Interviewer: The target is a BolA/IbaG family iron-sulfur metabolism protein from Sphingomonadales, and the binder is a nanobody.

Target sequence: MTVAQEMETLLKGAFAPSKLEIINDSAKHSGHSGDDGSGESHFTIVIESEHFSGVSRLNRQRKINGALGDIPGQRVHALAIKASAPDE

Starting binder: EVQLVESGGGVVQPGGSLRLSCAASGFTISTYILYWYRQAAGIERELIASINDKGDTHYVDSVKGRFTISRDNSENTMYLQMNSLRAEDTGLYYCASRNLSVDGDGRPRRYWGQGTLVTVSS

In silico complex, binder last:
Amino acid sequence: MTVAQEMETLLKGAFAPSKLEIINDSAKHSGHSGDDGSGESHFTIVIESEHFSGVSRLNRQRKINGALGDIPGQRVHALAIKASAPDE
Amino acid sequence: EVQLVESGGGVVQPGGSLRLSCAASGFTISTYILYWYRQAAGIERELIASINDKGDTHYVDSVKGRFTISRDNSENTMYLQMNSLRAEDTGLYYCASRNLSVDGDGRPRRYWGQGTLVTVSS
């Protein structure tokens, strides 16, 4: 199971998203600070969920990091999060 | 002290059913995401089902349509109804919980049970 597959399962379980894309950006950052050469160091998460309605941008990021557990900062060096609610 | 205790495992023939329970103590499950994992011999634990604090469920393809996760916040207990069991469902079944709150140190907390053995054999 890849890191992306693992993140997908965790985010689907936590937020039942209407839209979920996990984009591996590691190749764009090859040779940059924090690149560990794994090909799984940099990701962008695009997620849309009713669970984010009425939730600030900061708290959306906190909830997503919470659902991902140890992955941010340990298995993934950089994680960009684009979280929205439906009708935004 | 936080504890998750699984029960309901046993030996069953293919096509049979079992219902697993996961009783929580030391915390209330109402604001937690709850999970079932299973582990076959020689394989890493596999997340198979989850239920969030709003009751939304998610299943991996291998159990979808056969397993049903549920929660009873008043009994502080989670369940897994397993139907149409197959030999490949044999393994240790663990419940787990995770708090999505950012209170305290800002880190989510994850708790694990000890596991209950399910054996599906013909």
């Amino acid at each position: 199971m890849t890191v992306a597959q693992e993140m997908e399962t965790l985010l689907k379980g936590a937020f039942a998203p209407s839209k979920l894309e996990i984009i591996n950006d590691s190749a764009k950052h090859s040779g940059h600070s924090g690149d560990d050469g794994s090909g799984e160091s940099h990701f962008t998460i695009v997620i849309e969920s009713e669970h984010f309605s009425g939730v600030s941008r900061l708290n959306r990021q906190r909830k997503i990091n919470g659902a991902l557990g140890d992955i941010p900062g340990q298995r993934v060096h950089a994680l960009a999060i684009k979280a929205s609610a439906p009708d935004e | 002290e936080v504890q998750l205790v699984e029960s309901g495992g046993g030996v069953v023939q293919p096509g049979g059913s079992l219902r697993l329970s996961c009783a929580a103590s030391g915390f209330t499950i109402s604001t937690y995401i709850l999970y079932w994992y299973r582990q076959a011999a020689g394989i890493e634990r596999e997340l198979i089902a989850s239920i969030n604090d709003k009751g939304d469920t998610h299943y991996v393809d291998s159990v979808k349509g056969r397993f049903t996760i549920s929660r009873d916040n008043s009994e502080n207990t989670m369940y897994l109804q397993m139907n149409s069991l197959r030999a490949e469902d044999t393994g240790l079944y663990y419940c787990a919980s995770r708090n999505l709150s950012v209170d305290g140190d800002g880190r989510p907390r994850r708790y694990w049970g000890q596991g209950t053995l399910v054996t599906v054999s013909s």

Which site are we discussing?

Designer: A mostly helical surface, including target residues between T9 and A16, at E50 and H51, and between N59 and G69. Numbering is sequential along each chain, with no antibody scheme. Every structure and outcome here is computed, not measured.

Interviewer: Weaker or stronger: the binder with L100V, in CDR3?

Designer: Weaker, by prediction. Neither this mutant nor the starting design has a reliable placement on the target, so contacts cannot say why. Valine is shorter than leucine and branches nearer the backbone, so reach or shape may matter. The start remains the incumbent, our best design so far.

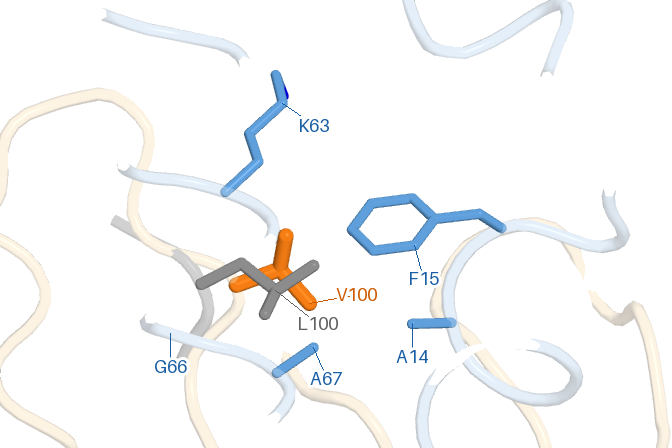
L100V, with the old side chain gray, the new one orange, and target residues A14, F15, K63, G66 and A67 blue. Here and below, any dashes link polar atoms that lie close in one sampled model; the discussion ignores those that don't recur across predictions.

Interviewer: I'm worried R98H, also in CDR3, might wreck binding. Should I be?

Designer: No, it seems to leave predicted binding alone. Histidine rests against target G66 and A67 and hydrogen-bonds to the G66 backbone. The arginine has no trustworthy contacts for comparison, and with no advantage the edit is dropped.

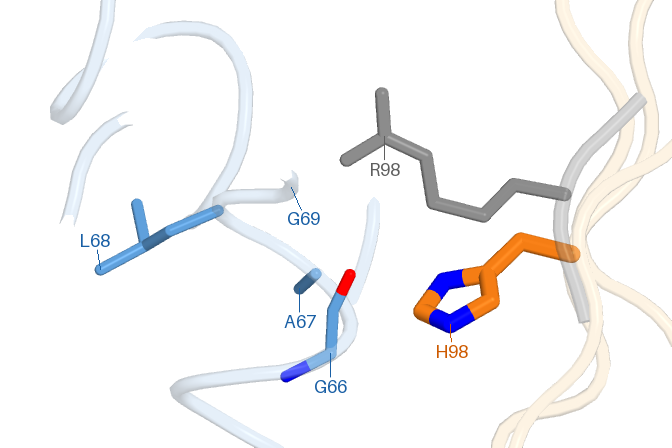
R98H with target residues G66, A67, L68 and G69.

Interviewer: Estimate whether D56K+H58N+P108N improves, impairs or maintains binding.

Designer: It likely impairs it, the prediction says. It reverses a charge and replaces a ring in CDR2, while removing a stiffening proline from CDR3. The binding geometry stays uncertain, and no single edit can be blamed.

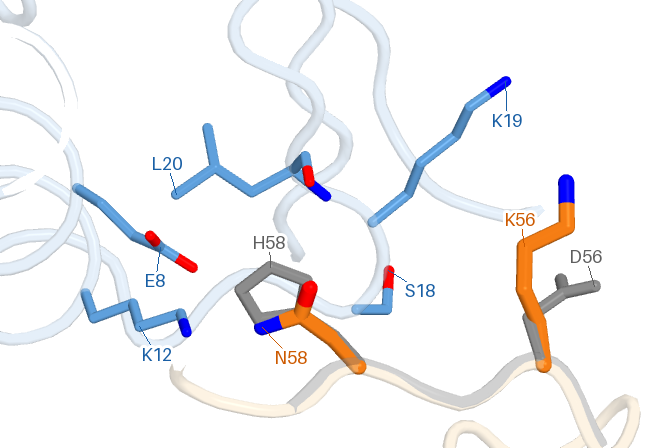
H58N and D56K, with the old binder laid onto the new pose, and target residues E8, K12, S18, K19 and L20.

Interviewer: In deciding what to keep, should we expect L100Y to bind worse than the incumbent?

Designer: No, it is predicted to bind about the same, so leucine stays. Placement is again unresolved. Since tyrosine is tolerated where valine is not, the position may want a fairly large side chain.

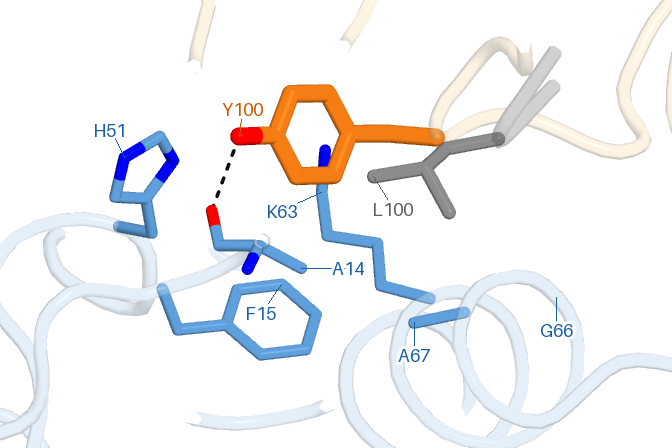
L100Y with target residues A14, F15, H51, K63, G66 and A67.

Interviewer: What would you anticipate from D56Y+L100D+R110K?

Designer: A decline in predicted binding. CDR2 trades an acid for an aromatic ring, while CDR3 gains an acid and swaps one basic residue for another. Losing the hydrophobic leucine could contribute, but the edits come together, without a dependable structure.

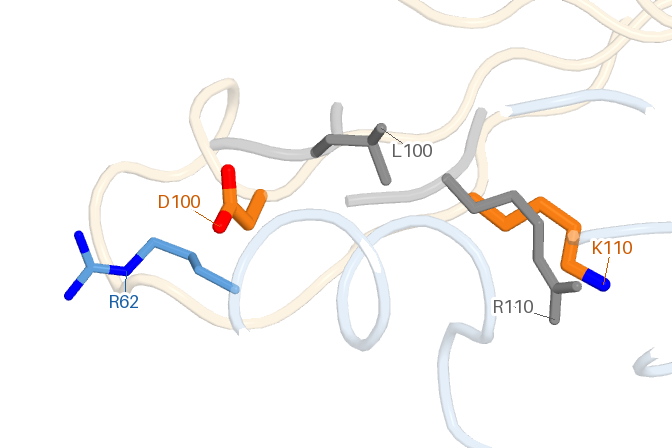
L100D and R110K, with the old binder laid onto the new pose, and target residue R62.

Interviewer: Is the interaction likely to be reinforced by N52S, in CDR2?

Designer: No, it is predicted to be undermined. Serine is still polar, but is shorter and lacks asparagine's amide. There are no reliable contacts to show whether that is the cause.

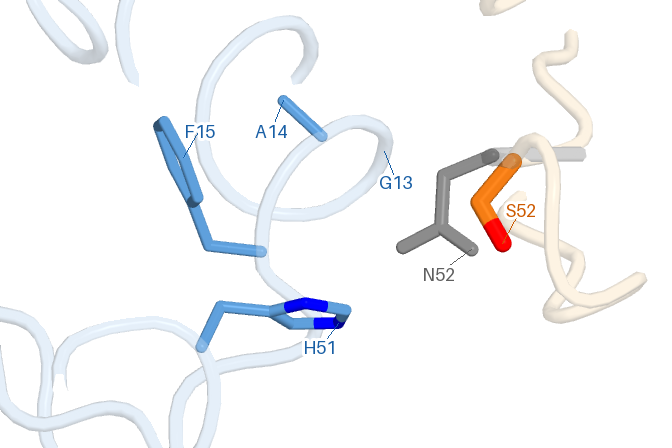
N52S with target residues G13, A14, F15 and H51.

Interviewer: Weaker or stronger with K54A, in the same loop?

Designer: Neither, as modelled. The alanine only grazes target H51, and the lysine's placement in the incumbent is uncertain. Its long, positive side chain appears dispensable here, but removing it gains nothing, so it stays.

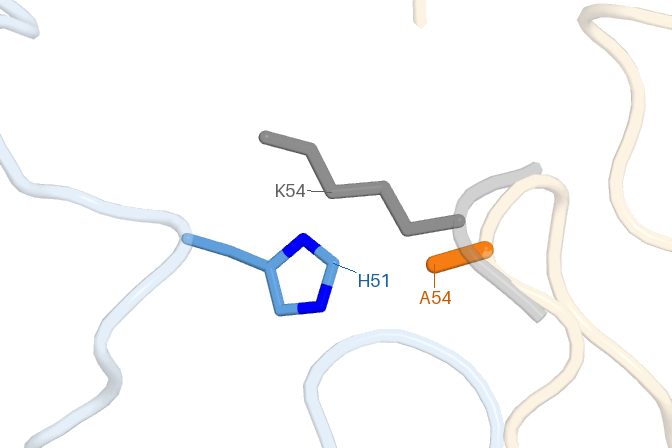
K54A with target residue H51.

Interviewer: Should I worry that N52Q harms binding?

Designer: Yes, binding is predicted to worsen. Glutamine keeps the amide but holds it one carbon farther out. No settled pose explains the loss, though with serine also falling short, I infer that asparagine's particular length and shape suit this position.

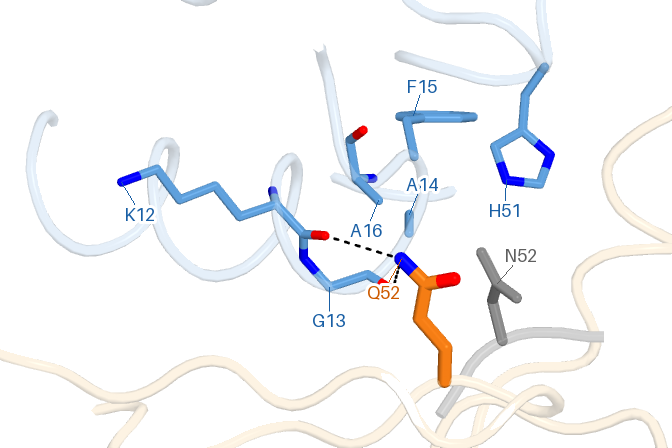
N52Q with target residues K12, G13, A14, F15, A16 and H51.

Interviewer: What is your estimate for D56E+H58L+D105P: improved, impaired or maintained?

Designer: Predicted binding improves, and this mutant becomes the incumbent. The binder now takes a defined position. In CDR2, E56 lies against target A16 and hydrogen-bonds to target H51, while L58 covers target K12 and G13. Glutamate offers extra reach, and leucine plausibly suits the helix surface that a glycine leaves exposed. P105, in CDR3, makes no lasting contact with the target, though it could stiffen the loop. The credit belongs to the set.

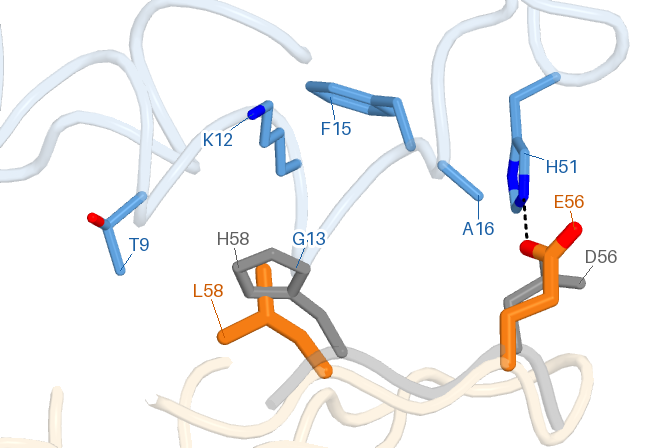
H58L and D56E with target residues T9, K12, G13, F15, A16 and H51.

Interviewer: Should adding D53E, in CDR2, leave it binding worse than this new incumbent?

Designer: No, it is expected to bind better, and the edit is carried forward. Either acid merely brushes target H51, so local contacts don't explain the gain. Over in CDR3, however, L100 shifts from target A14 to F15. The longer acid may adjust how the binder sits, giving that leucine a larger hydrophobic partner.

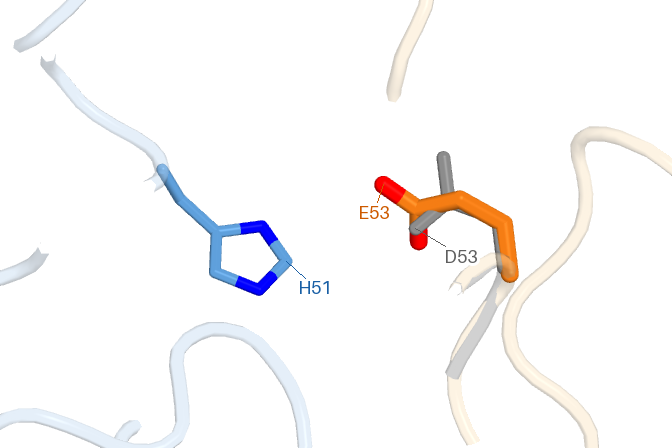
D53E with target residue H51.

Interviewer: What outcome would you anticipate for K54F+E56D+L58E, all in CDR2?

Designer: A decline in computed binding. Phenylalanine leans on target H51 as lysine does, and D56 retains the contacts with target A16 and H51. E58 still meets target K12 and G13 but loses T9. The binder's R107 gains a hydrogen bond to the target's G69 backbone, without rescuing the mutant. A charge may suit leucine's spot poorly, though that edit isn't isolated.

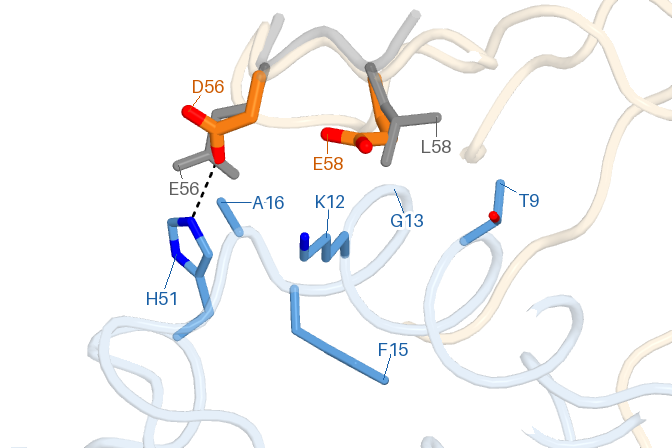
E56D and L58E with target residues T9, K12, G13, F15, A16 and H51.

Interviewer: Is L100T likely to reinforce the interaction?

Designer: No, it is predicted to undermine it severely. Leucine nestles against target F15, G66 and A67, whereas threonine gives these up and only skims K63. New contacts from the binder's V102 to target N59 and R62 don't compensate. Threonine, like valine, is short and branched near the backbone. With tyrosine tolerated earlier, this suggests the patch needs a side chain with reach and ample nonpolar surface.

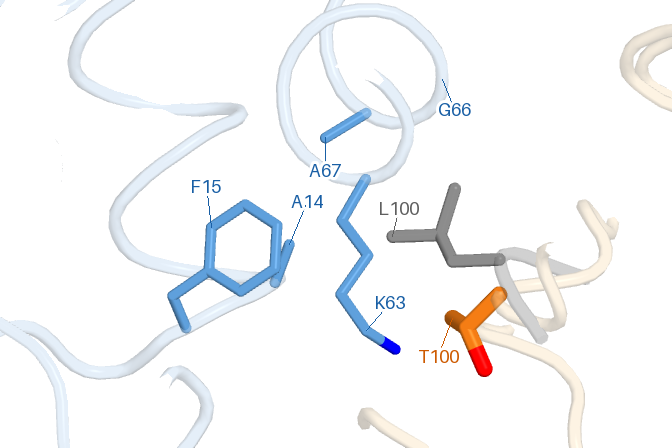
L100T with target residues A14, F15, K63, G66 and A67.

Interviewer: Weaker or stronger: Y32R+E56D+L58H?

Designer: Far weaker in the prediction, which no longer places the binder with any certainty. In the incumbent, Y32 in CDR1 has no consistent target contact, while E56 engages target A16 and H51, and L58 spans target T9, K12 and G13. Restoring the starting residues at 56 and 58 may remove that foothold, but the new arginine could also contribute.

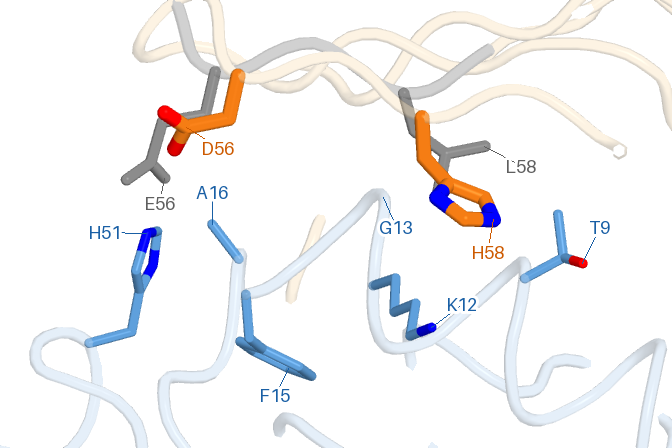
L58H and E56D with target residues T9, K12, G13, F15, A16 and H51.

Interviewer: I'm concerned R98I might spoil binding. Is that justified?

Designer: No, it should enhance predicted binding, and it joins the incumbent. Arginine's hydrogen bond to the target's G66 backbone gives way to isoleucine packing against that glycine. Elsewhere in CDR3, D103 gains a salt bridge with target K63, and R110 a hydrogen bond to the target's A67 backbone. A compact hydrophobic residue may help the loop settle. Histidine also reaches G66 without benefit, albeit in the starting design, so that contact alone may not suffice.

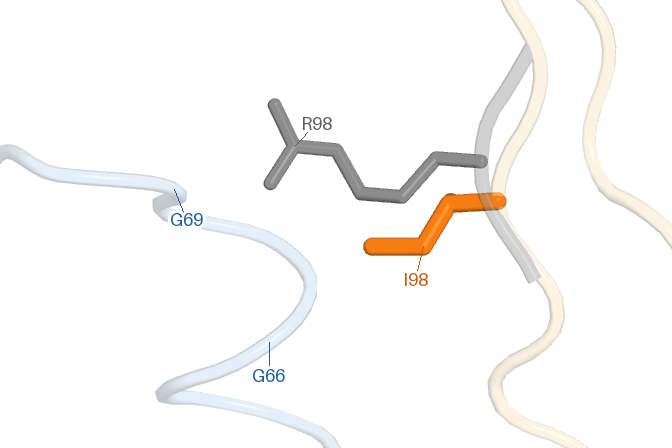
R98I with target residues G66 and G69.

Interviewer: Would you estimate that L58Q+S101E+R110Y improves, impairs or maintains binding?

Designer: It likely impairs modelled binding, despite added contacts. In CDR3, E101 forms a salt bridge with target K63, which serine scarcely reaches. Y110 keeps the hydrogen bond to the target's A67 backbone and presses on A67 and G69, and the binder's L47 now meets target L10. Against that, Q58 holds target K12 and G13 but loses T9. The cost may lie in that polar replacement, or in placing another acid near the binder's D103, but these effects can't be separated.

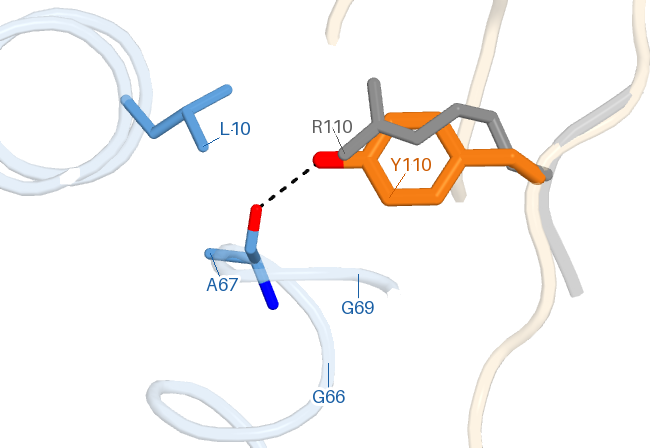
R110Y with target residues L10, G66, A67 and G69.

Interviewer: For choosing what to keep, should I33V, in CDR1, bind worse than the incumbent?

Designer: No, about the same by prediction, so isoleucine is retained. It sits against target A14, which the smaller valine hardly reaches, while in the mutant the binder's R107 picks up target N65 and G66. Either these changes offset each other or the A14 contact matters little.

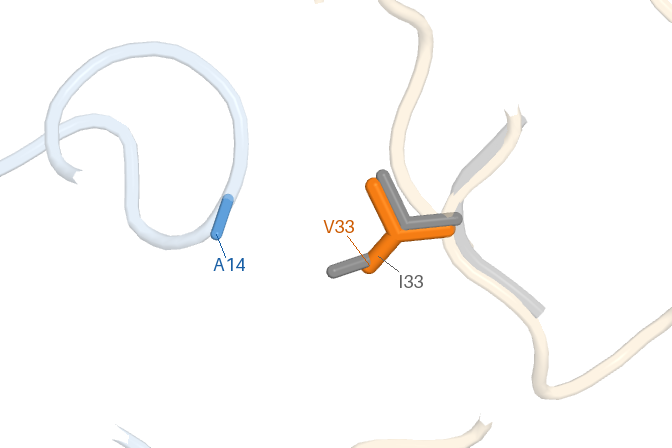
I33V with target residue A14.

Interviewer: Which design is best overall?

Designer: The one carrying D53E+D56E+H58L+R98I+D105P. Its predicted binding is far better than the start's, and its interface is modelled with confidence.

Final binder: EVQLVESGGGVVQPGGSLRLSCAASGFTISTYILYWYRQAAGIERELIASINEKGETLYVDSVKGRFTISRDNSENTMYLQMNSLRAEDTGLYYCASINLSVDGPGRPRRYWGQGTLVTVSS

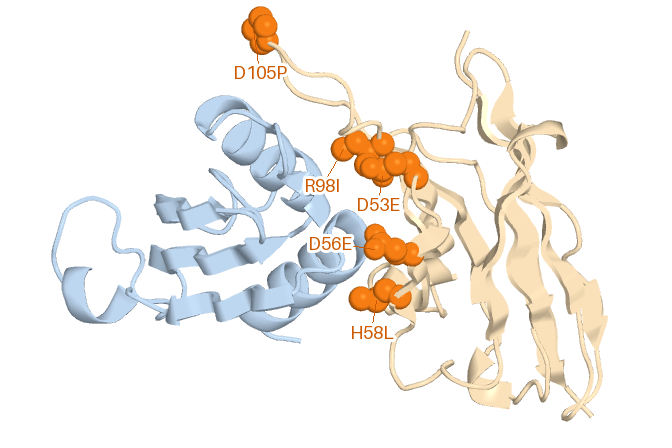
The whole final complex, with the target pale blue, the binder pale orange, and side chains that differ from the start as orange spheres.

Interviewer: What does this target want from a binder?

Designer: The predictions favor a grip shared by CDR2 and CDR3. In CDR2, they favor polar side chains around target H51, which hydrogen-bonds with the binder's N52, E53 and E56 in the final design. N52 also bonds to the target's A14 backbone, which may explain why neither serine nor glutamine substitutes. Beside these they favor leucine at 58, across target T9, K12 and G13, although that position only ever changes alongside others.

In CDR3, they favor a large, mostly nonpolar residue at 100, with leucine covering target F15, G66 and A67, and a compact hydrophobic one at 98. Polar links surround this patch: the binder's D103 pairs with target K63, its G104 backbone bonds to target N59 and R62, and its R110 bonds to the target's A67 backbone. Binder positions 33 and 54 look more forgiving.

The predictions argue against short, branched residues at 100, against resizing N52 and, less firmly, against polar replacements for L58. They also caution against judging by added contacts, since a mutant can gain a salt bridge and still be predicted to bind worse.